Binder design against a polyketide cyclase

The binder covered a largely nonpolar surface of a polyketide cyclase, where strands rich in hydrophobic side chains and a loop bearing a phenylalanine lay beside a helical patch edged with charged residues. The starting design was a 68-residue minibinder with two helices. Every structure and binding effect described here was computed rather than measured, so each should be read as a prediction.

Target sequence: MPVVERTTFLAGYSPQQVLDFCLEGANFPKIFPERVTPLGGLDINDLRISVGRQFSFLHWMFGVIPAKWTVVIREVGDRHFVDEMLKGPLRAFRHEHRVEAAEGGTLYTDRVTYRAIGGAPLEWLMVNAYMARIFDARHRNMLRLLS

Starting binder sequence: SEEEIEQAIIEELEEILLGIFYPLVALQEALDRTGSEGLAAAIRKEMRKLKKIARKIGQDLAKRLIRQ

A model of the two together, with the target as the first chain:
Amino acid sequence: MPVVERTTFLAGYSPQQVLDFCLEGANFPKIFPERVTPLGGLDINDLRISVGRQFSFLHWMFGVIPAKWTVVIREVGDRHFVDEMLKGPLRAFRHEHRVEAAEGGTLYTDRVTYRAIGGAPLEWLMVNAYMARIFDARHRNMLRLLS
Amino acid sequence: SEEEIEQAIIEELEEILLGIFYPLVALQEALDRTGSEGLAAAIRKEMRKLKKIARKIGQDLAKRLIRQ
Repeated sequence: MPVVERTTFLAGYSPQQVLDFCLEGANFPKIFPERVTPLGGLDINDLRISVGRQFSFLHWMFGVIPAKWTVVIREVGDRHFVDEMLKGPLRAFRHEHRVEAAEGGTLYTDRVTYRAIGGAPLEWLMVNAYMARIFDARHRNMLRLLS
Repeated sequence: SEEEIEQAIIEELEEILLGIFYPLVALQEALDRTGSEGLAAAIRKEMRKLKKIARKIGQDLAKRLIRQ
């Protein structure tokens, strides 16, 4: 299965601080580089990440093409959490968020494993490039916001 | 069923739009990396026009997706 993985050093933050930031669902749109629209009447002030919780939203691809996602939180640990797509524009999508202590701060890692809908090599190349672009921008935004 | 037909229409429209935007964005990024600024700017200008059209279609698609 294809993988996109990005790691960024966040100086001056502990692993707990970085993980707590990510566990607050209201922070997701602050670092995600494209518009998202919450669905299902979600209260923006009650978007805490916890095992079994489901979130539905529209991701506006390229700013203009809405794709509906439903994700479920599969795991929440001391240094990571995992969400998985139940419905969406891929055949499979699993996203691990991980933090590790490093000198002077924290290494934050996003690791995504996924399968595209079709089997065409060009489709997988394009999806991978777009996913990488999204996570590169997400990490730049995290650096900016937590600098 | 009616819901299955609507879902197929939504997926087909999304597939068409993504089939346009995925390669154009990839091309724009490649032209930027190689320093072909004039051609990259032309692609960017056409992308803005396409996005205006796609935004109207996307708003309609969003309404359908919310109703599901």

At the start, the binder's first helix lay against target M61, F62, I65, M126, Y130 and R133. Its second helix ran along the target's strands, meeting L58, W60, V64, P66 and K68. All replacements were in the binder, and each variant was built from and compared with the running best, initially the starting design.

1. All told, the E29→R variant was predicted to bind the target far more weakly. On the first helix, E29 had formed a salt bridge with target R133, whereas the variant could not be placed reliably on the target. Turning an attractive charge pair into two positive charges was the likely cause.

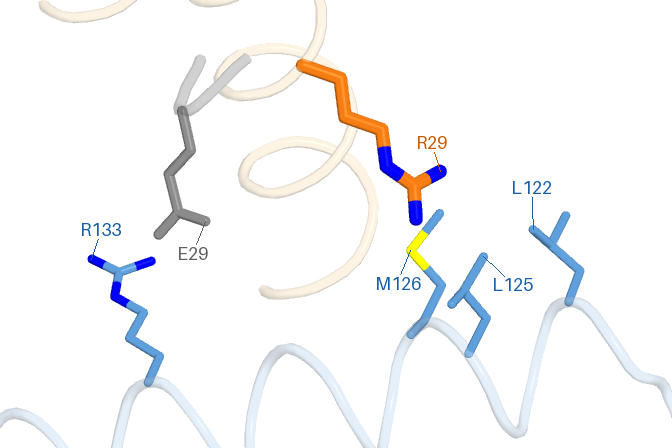
E29→R near target M126 and R133, with the old side chain gray, the new one orange and target residues blue. The close-ups each come from a single predicted structure, whose polar contacts are dashed; the text goes by what most predictions agree on, which may be fewer bonds.

2. E14→D, on the first helix, greatly weakened predicted binding. E14 had only grazed target I65, P66 and A67, and the shorter aspartate no longer reached A67. Binder R55 also lost its packing against target V64. These small changes did not readily explain so large an effect.

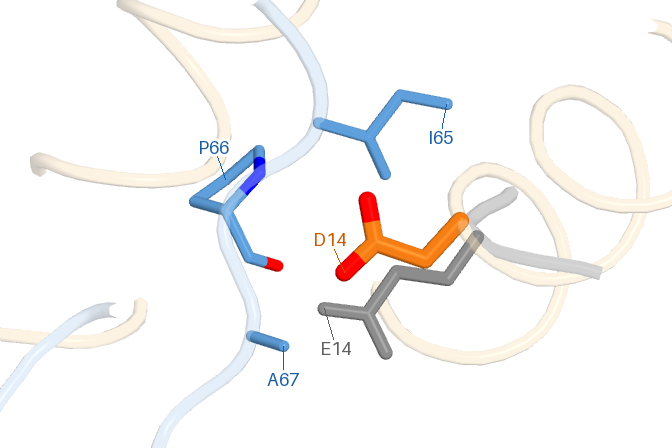
E14→D beside target I65, P66 and A67.

3. When E14→V and A62→K were applied, binding was expected to weaken. V14 packed against target A67, while position 62, on the second helix, kept target W60 but traded P66 for L58. Binder E11 gained a salt bridge with target K87, and binder L65 lost its backbone hydrogen bond to target K68. The losses apparently outweighed the gains, though neither replacement was tested alone.

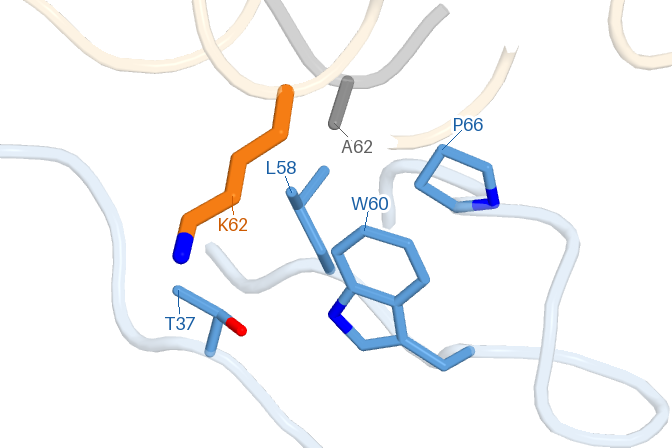
A62→K with target L58, W60 and P66.

4. Introduced into the first helix, Y22→D and E29→W gave a computed affinity that was severely compromised. Y22 had nestled among target M61, F62, M126 and Y130, and E29 had paired with target R133. No dependable bound arrangement emerged, and this variant could not apportion the damage between the two.

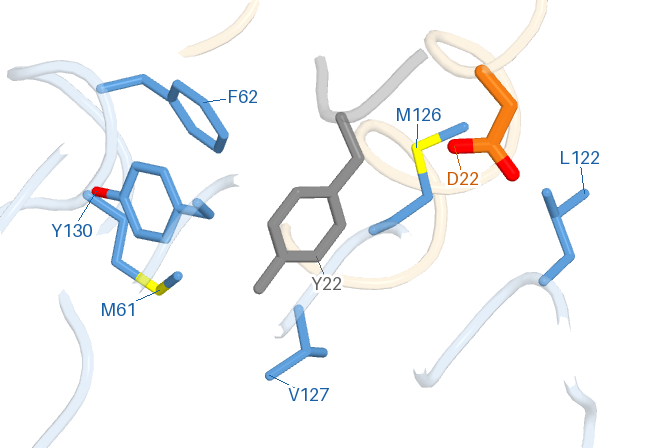
Y22→D among target M61, F62, M126 and Y130.

5. The variant with Y22→D alone bound far more weakly in the model. It too lacked a reliable placement, so this replacement was damaging even with E29 intact. A short, charged aspartate probably could neither cover the tyrosine's nonpolar patch nor shed its water there cheaply.

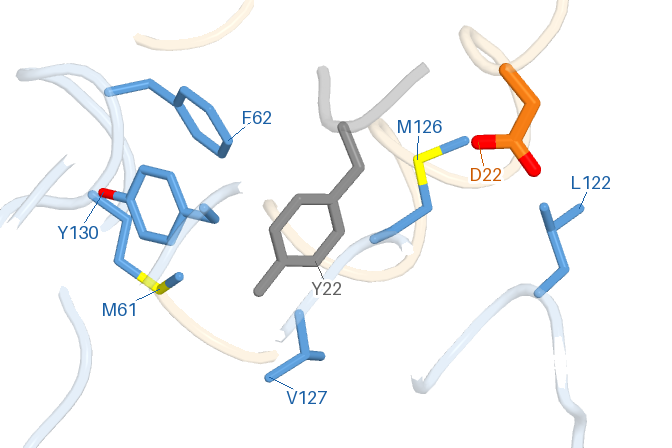
Y22→D with target M61, F62, M126 and Y130.

6. L17→I and F21→I, both on the first helix, together weakened predicted binding. Both original residues had rested on target I65. Afterward, I17 only brushed it, and I21 retained just target F62. Isoleucine is hydrophobic too, so the pair's cost probably came from altered shape and reach.

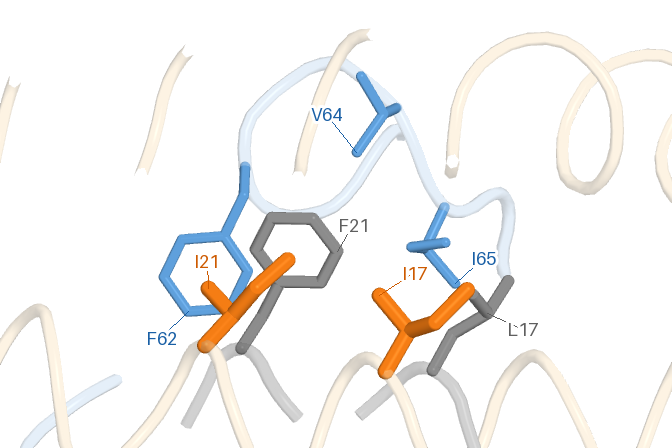
L17→I and F21→I beside target F62, V64 and I65.

7. With E14→Q applied, binding was expected to strengthen. Where glutamate had made only glancing contact, glutamine hydrogen-bonded to the backbone of target P66. Its amide can donate a hydrogen bond, unlike the charged groups of glutamate and aspartate, which plausibly explained the gain. Binder R55 left target V64, as it had with E14→D, so that loss did not distinguish the two. This variant became the running best.

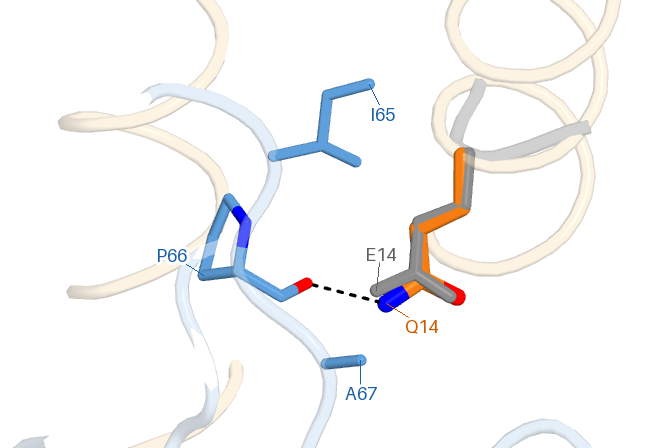
E14→Q beside target I65, P66 and A67.

8. Introduced into the second helix, K56→P left the predicted affinity roughly conserved. Neither residue made lasting contact with the target. Proline usually strains a helix, but no clear binding penalty appeared here. The replacement was not carried forward.

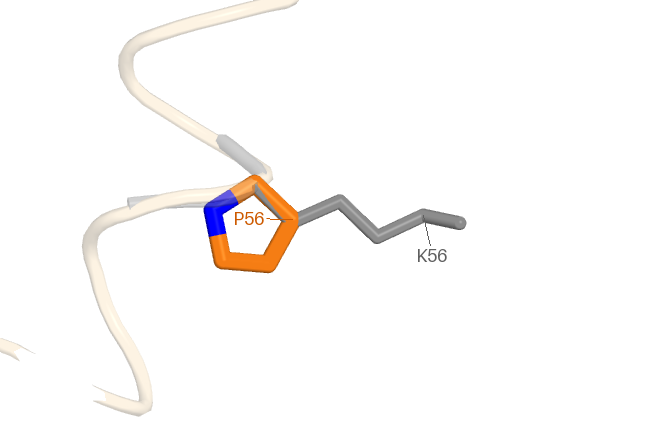
K56→P, with no target residue near enough to be drawn.

9. All told, the variant with Q59→E and A62→P was predicted to bind far more weakly. On the second helix, Q59 had skimmed target W60, and A62 had fitted against target W60 and P66. The new complex could not be modeled with confidence. Proline may have distorted a stretch of helix that met the target, although the added negative charge could also have contributed.

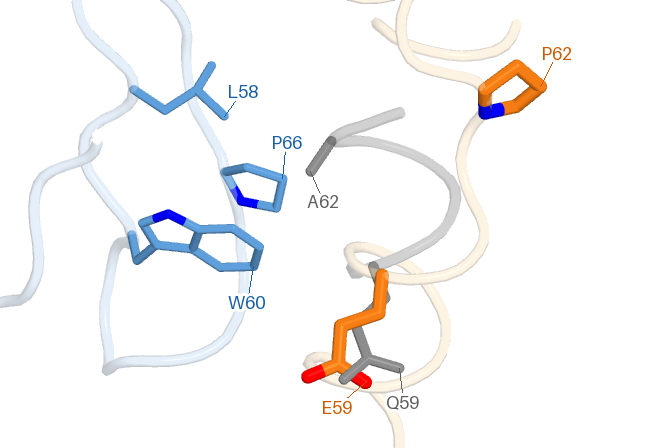
Q59→E and A62→P near target L58, W60 and P66.

10. L65→Q, late in the second helix, and Q68→N, at the binder's tip, weakened computed binding. Q65 still packed against target L58 and hydrogen-bonded to the backbone of target P66 and K68, but it lost leucine's packing against P66. N68 gave up a faint contact with target K87. The extra hydrogen bonding apparently did not repay these losses.

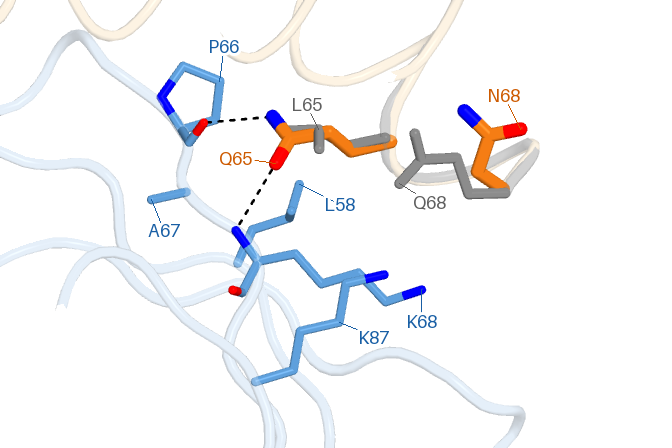
L65→Q and Q68→N with target L58, P66, K68 and K87.

11. When L13→K and L65→I were applied, binding was predicted to strengthen greatly. Position 13, on the first helix, had no stable target contact before or after. Binder I65 packed against target L58 and K68, giving up leucine's contact with target P66 and its backbone hydrogen bond. The binder also shifted: its F21 gained target M61 and Y130, and its L24 gained target F62. Meanwhile, binder Q14 lost its hydrogen bond, and binder L18 left target M61 and F62. The new seating plausibly produced the gain, but neither replacement could be credited alone. Both joined E14→Q in the running best.

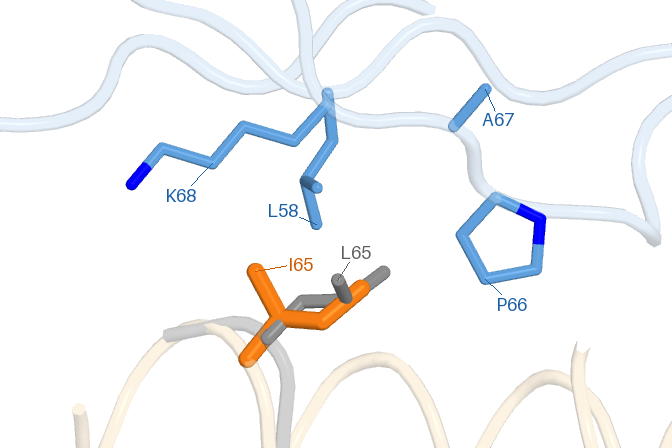
L65→I beside target L58, P66 and K68.

12. Introduced together, V25→T and L61→N gave a modeled affinity that was badly compromised. On the first helix, V25 had touched target F62, M126 and Y130, whereas threonine met F62 and R133. On the second, L61 had leaned on target P66, which asparagine scarcely reached. Binder Q14 regained its hydrogen bond, but binder F21 and L24 lost their new contacts. Polar side chains probably suited one or both of these nonpolar sites poorly.

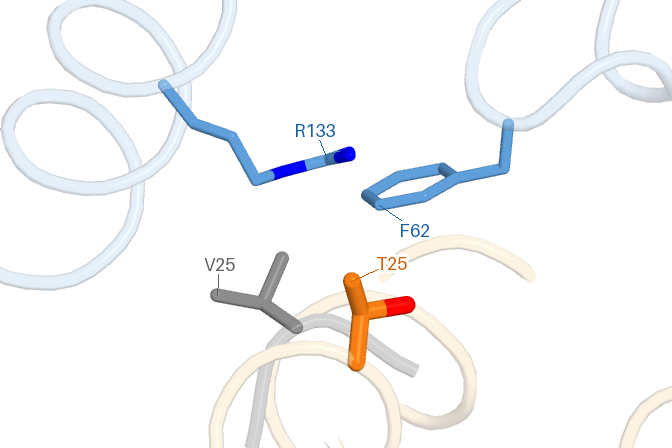
V25→T near target F62 and R133.

13. The variant with G58→I and L61→Y, both on the second helix, was computed to bind far more weakly. G58 had lightly touched target W60, V64 and P66, while isoleucine grazed only V64. Y61 added packing against target I65 and a hydrogen bond to the backbone of target P66. However, the binder shifted, losing the newer F21 and L24 contacts and bringing its E15 near the similarly charged target E123. The added bulk may have forced this move.

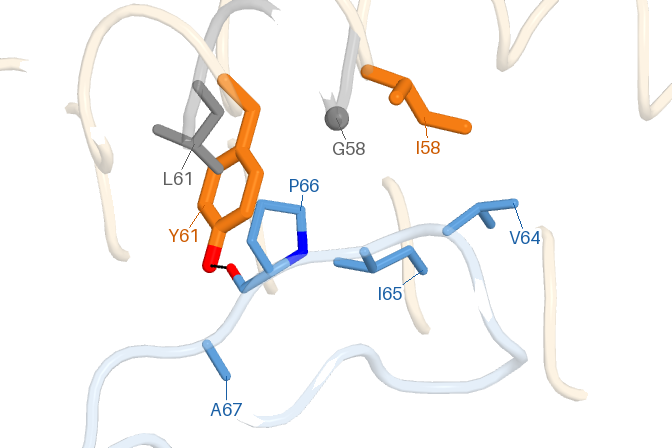
G58→I and L61→Y with target V64, I65 and P66.

14. A54→F, on the second helix, weakened predicted binding. Alanine had sat against target V64, but the much larger ring found no lasting contact, suggesting that it did not fit there. Binder Q14 and L18 recovered their earlier contacts, while binder F21 and L24 lost their newer ones.

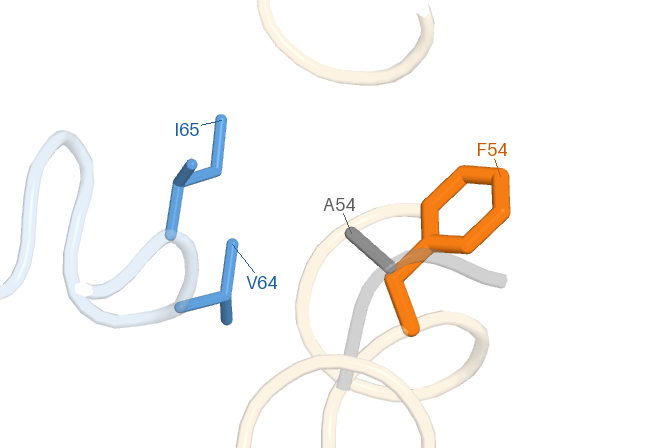
A54→F beside target V64 and I65.

15. When A26→K was applied to the first helix, binding was expected to weaken sharply. Alanine had just brushed target M126, and lysine found no stable partner. The binder moved, again losing the newer F21 and L24 contacts. A long, charged side chain was perhaps hard to accommodate so near the target's methionine.

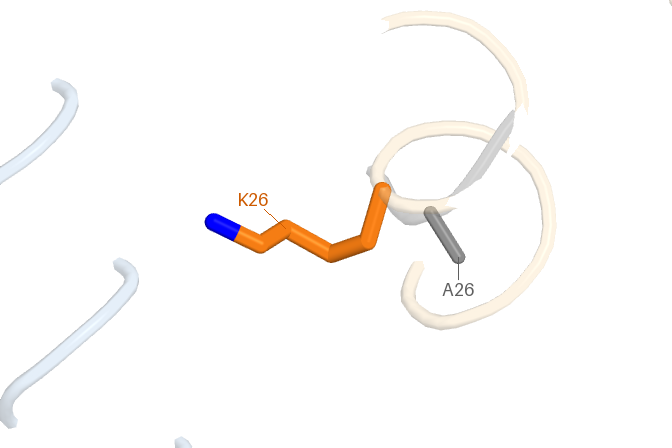
A26→K, with no target residue near enough to be drawn.

16. Introduced into the first helix, Y22→H and Q28→R gave a predicted affinity that was about conserved. Histidine kept tyrosine's contact with target M126 but not with target E123. R28 lay against target R133, as glutamine had, despite their like charges. Both replacements may have been tolerated, or their effects may have canceled. Neither was kept.

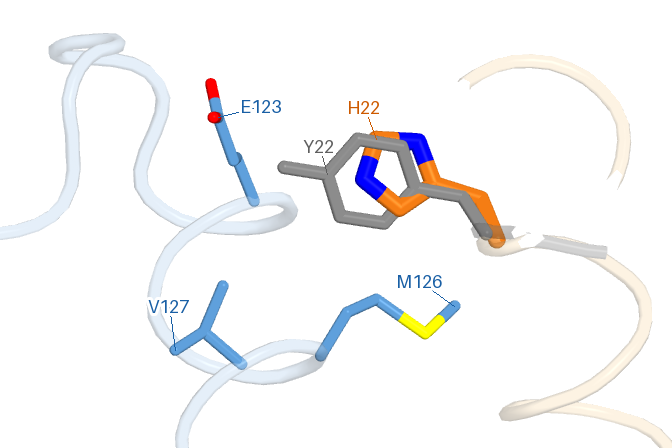
Y22→H with target E123, M126 and V127.

17. All told, the Y22→Q variant bound more weakly in the model. Glutamine touched target F62 and M126 instead of E123 and M126, and the binder shifted, losing the newer F21 and L24 contacts. Alongside the aspartate and histidine variants, this suggested that position 22 was best served by an aromatic ring.

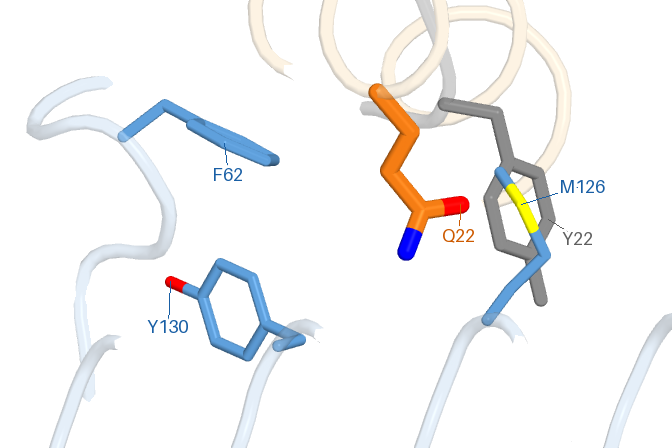
Y22→Q near target F62, M126 and Y130.

The best design overall was variant 11, which carried L13→K, E14→Q and L65→I. It had a confidently modeled interface and was predicted to bind far better than the starting design.

Final binder sequence: SEEEIEQAIIEEKQEILLGIFYPLVALQEALDRTGSEGLAAAIRKEMRKLKKIARKIGQDLAKRIIRQ

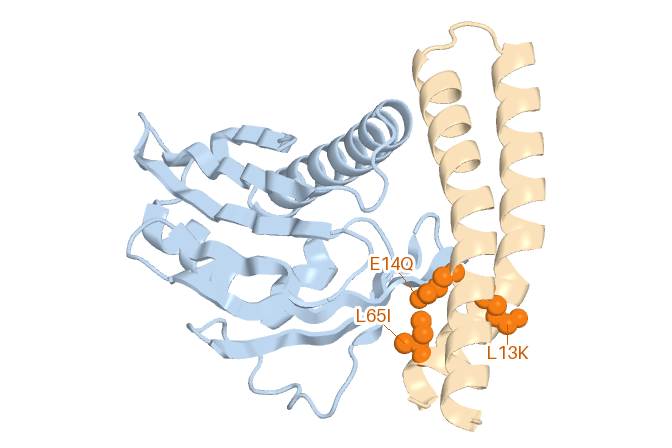
The whole final complex, with the target pale blue, the binder pale orange and the side chains from L13→K, E14→Q and L65→I as orange spheres.

For this target, the predictions favored a hydrophobic cluster around target F62, with binder F21, L24, V25 and M47 meeting its ring and F21 and V25 extending to target Y130. Every later variant that lost the newer F21 and L24 contacts fared worse, even when it gained hydrogen bonds. An aromatic residue at binder position 22 suited target M126, and binder L17 covered target I65. Along the target's strands, the favored pattern was small side chains at binder positions 54, 58 and 62 and aliphatic ones at 61, 65 and 66, although much of that evidence came from paired replacements.

At the edges, the predictions favored glutamine over an acid at binder position 14, at least in the earlier seating, and an acidic partner for target R133, supplied first by binder E29 and finally by D32. They argued against arginine at binder position 29, aspartate at 22 and lysine at 26, and more broadly against trading nonpolar packing for polar groups or adding bulk where the second helix lay close to the target.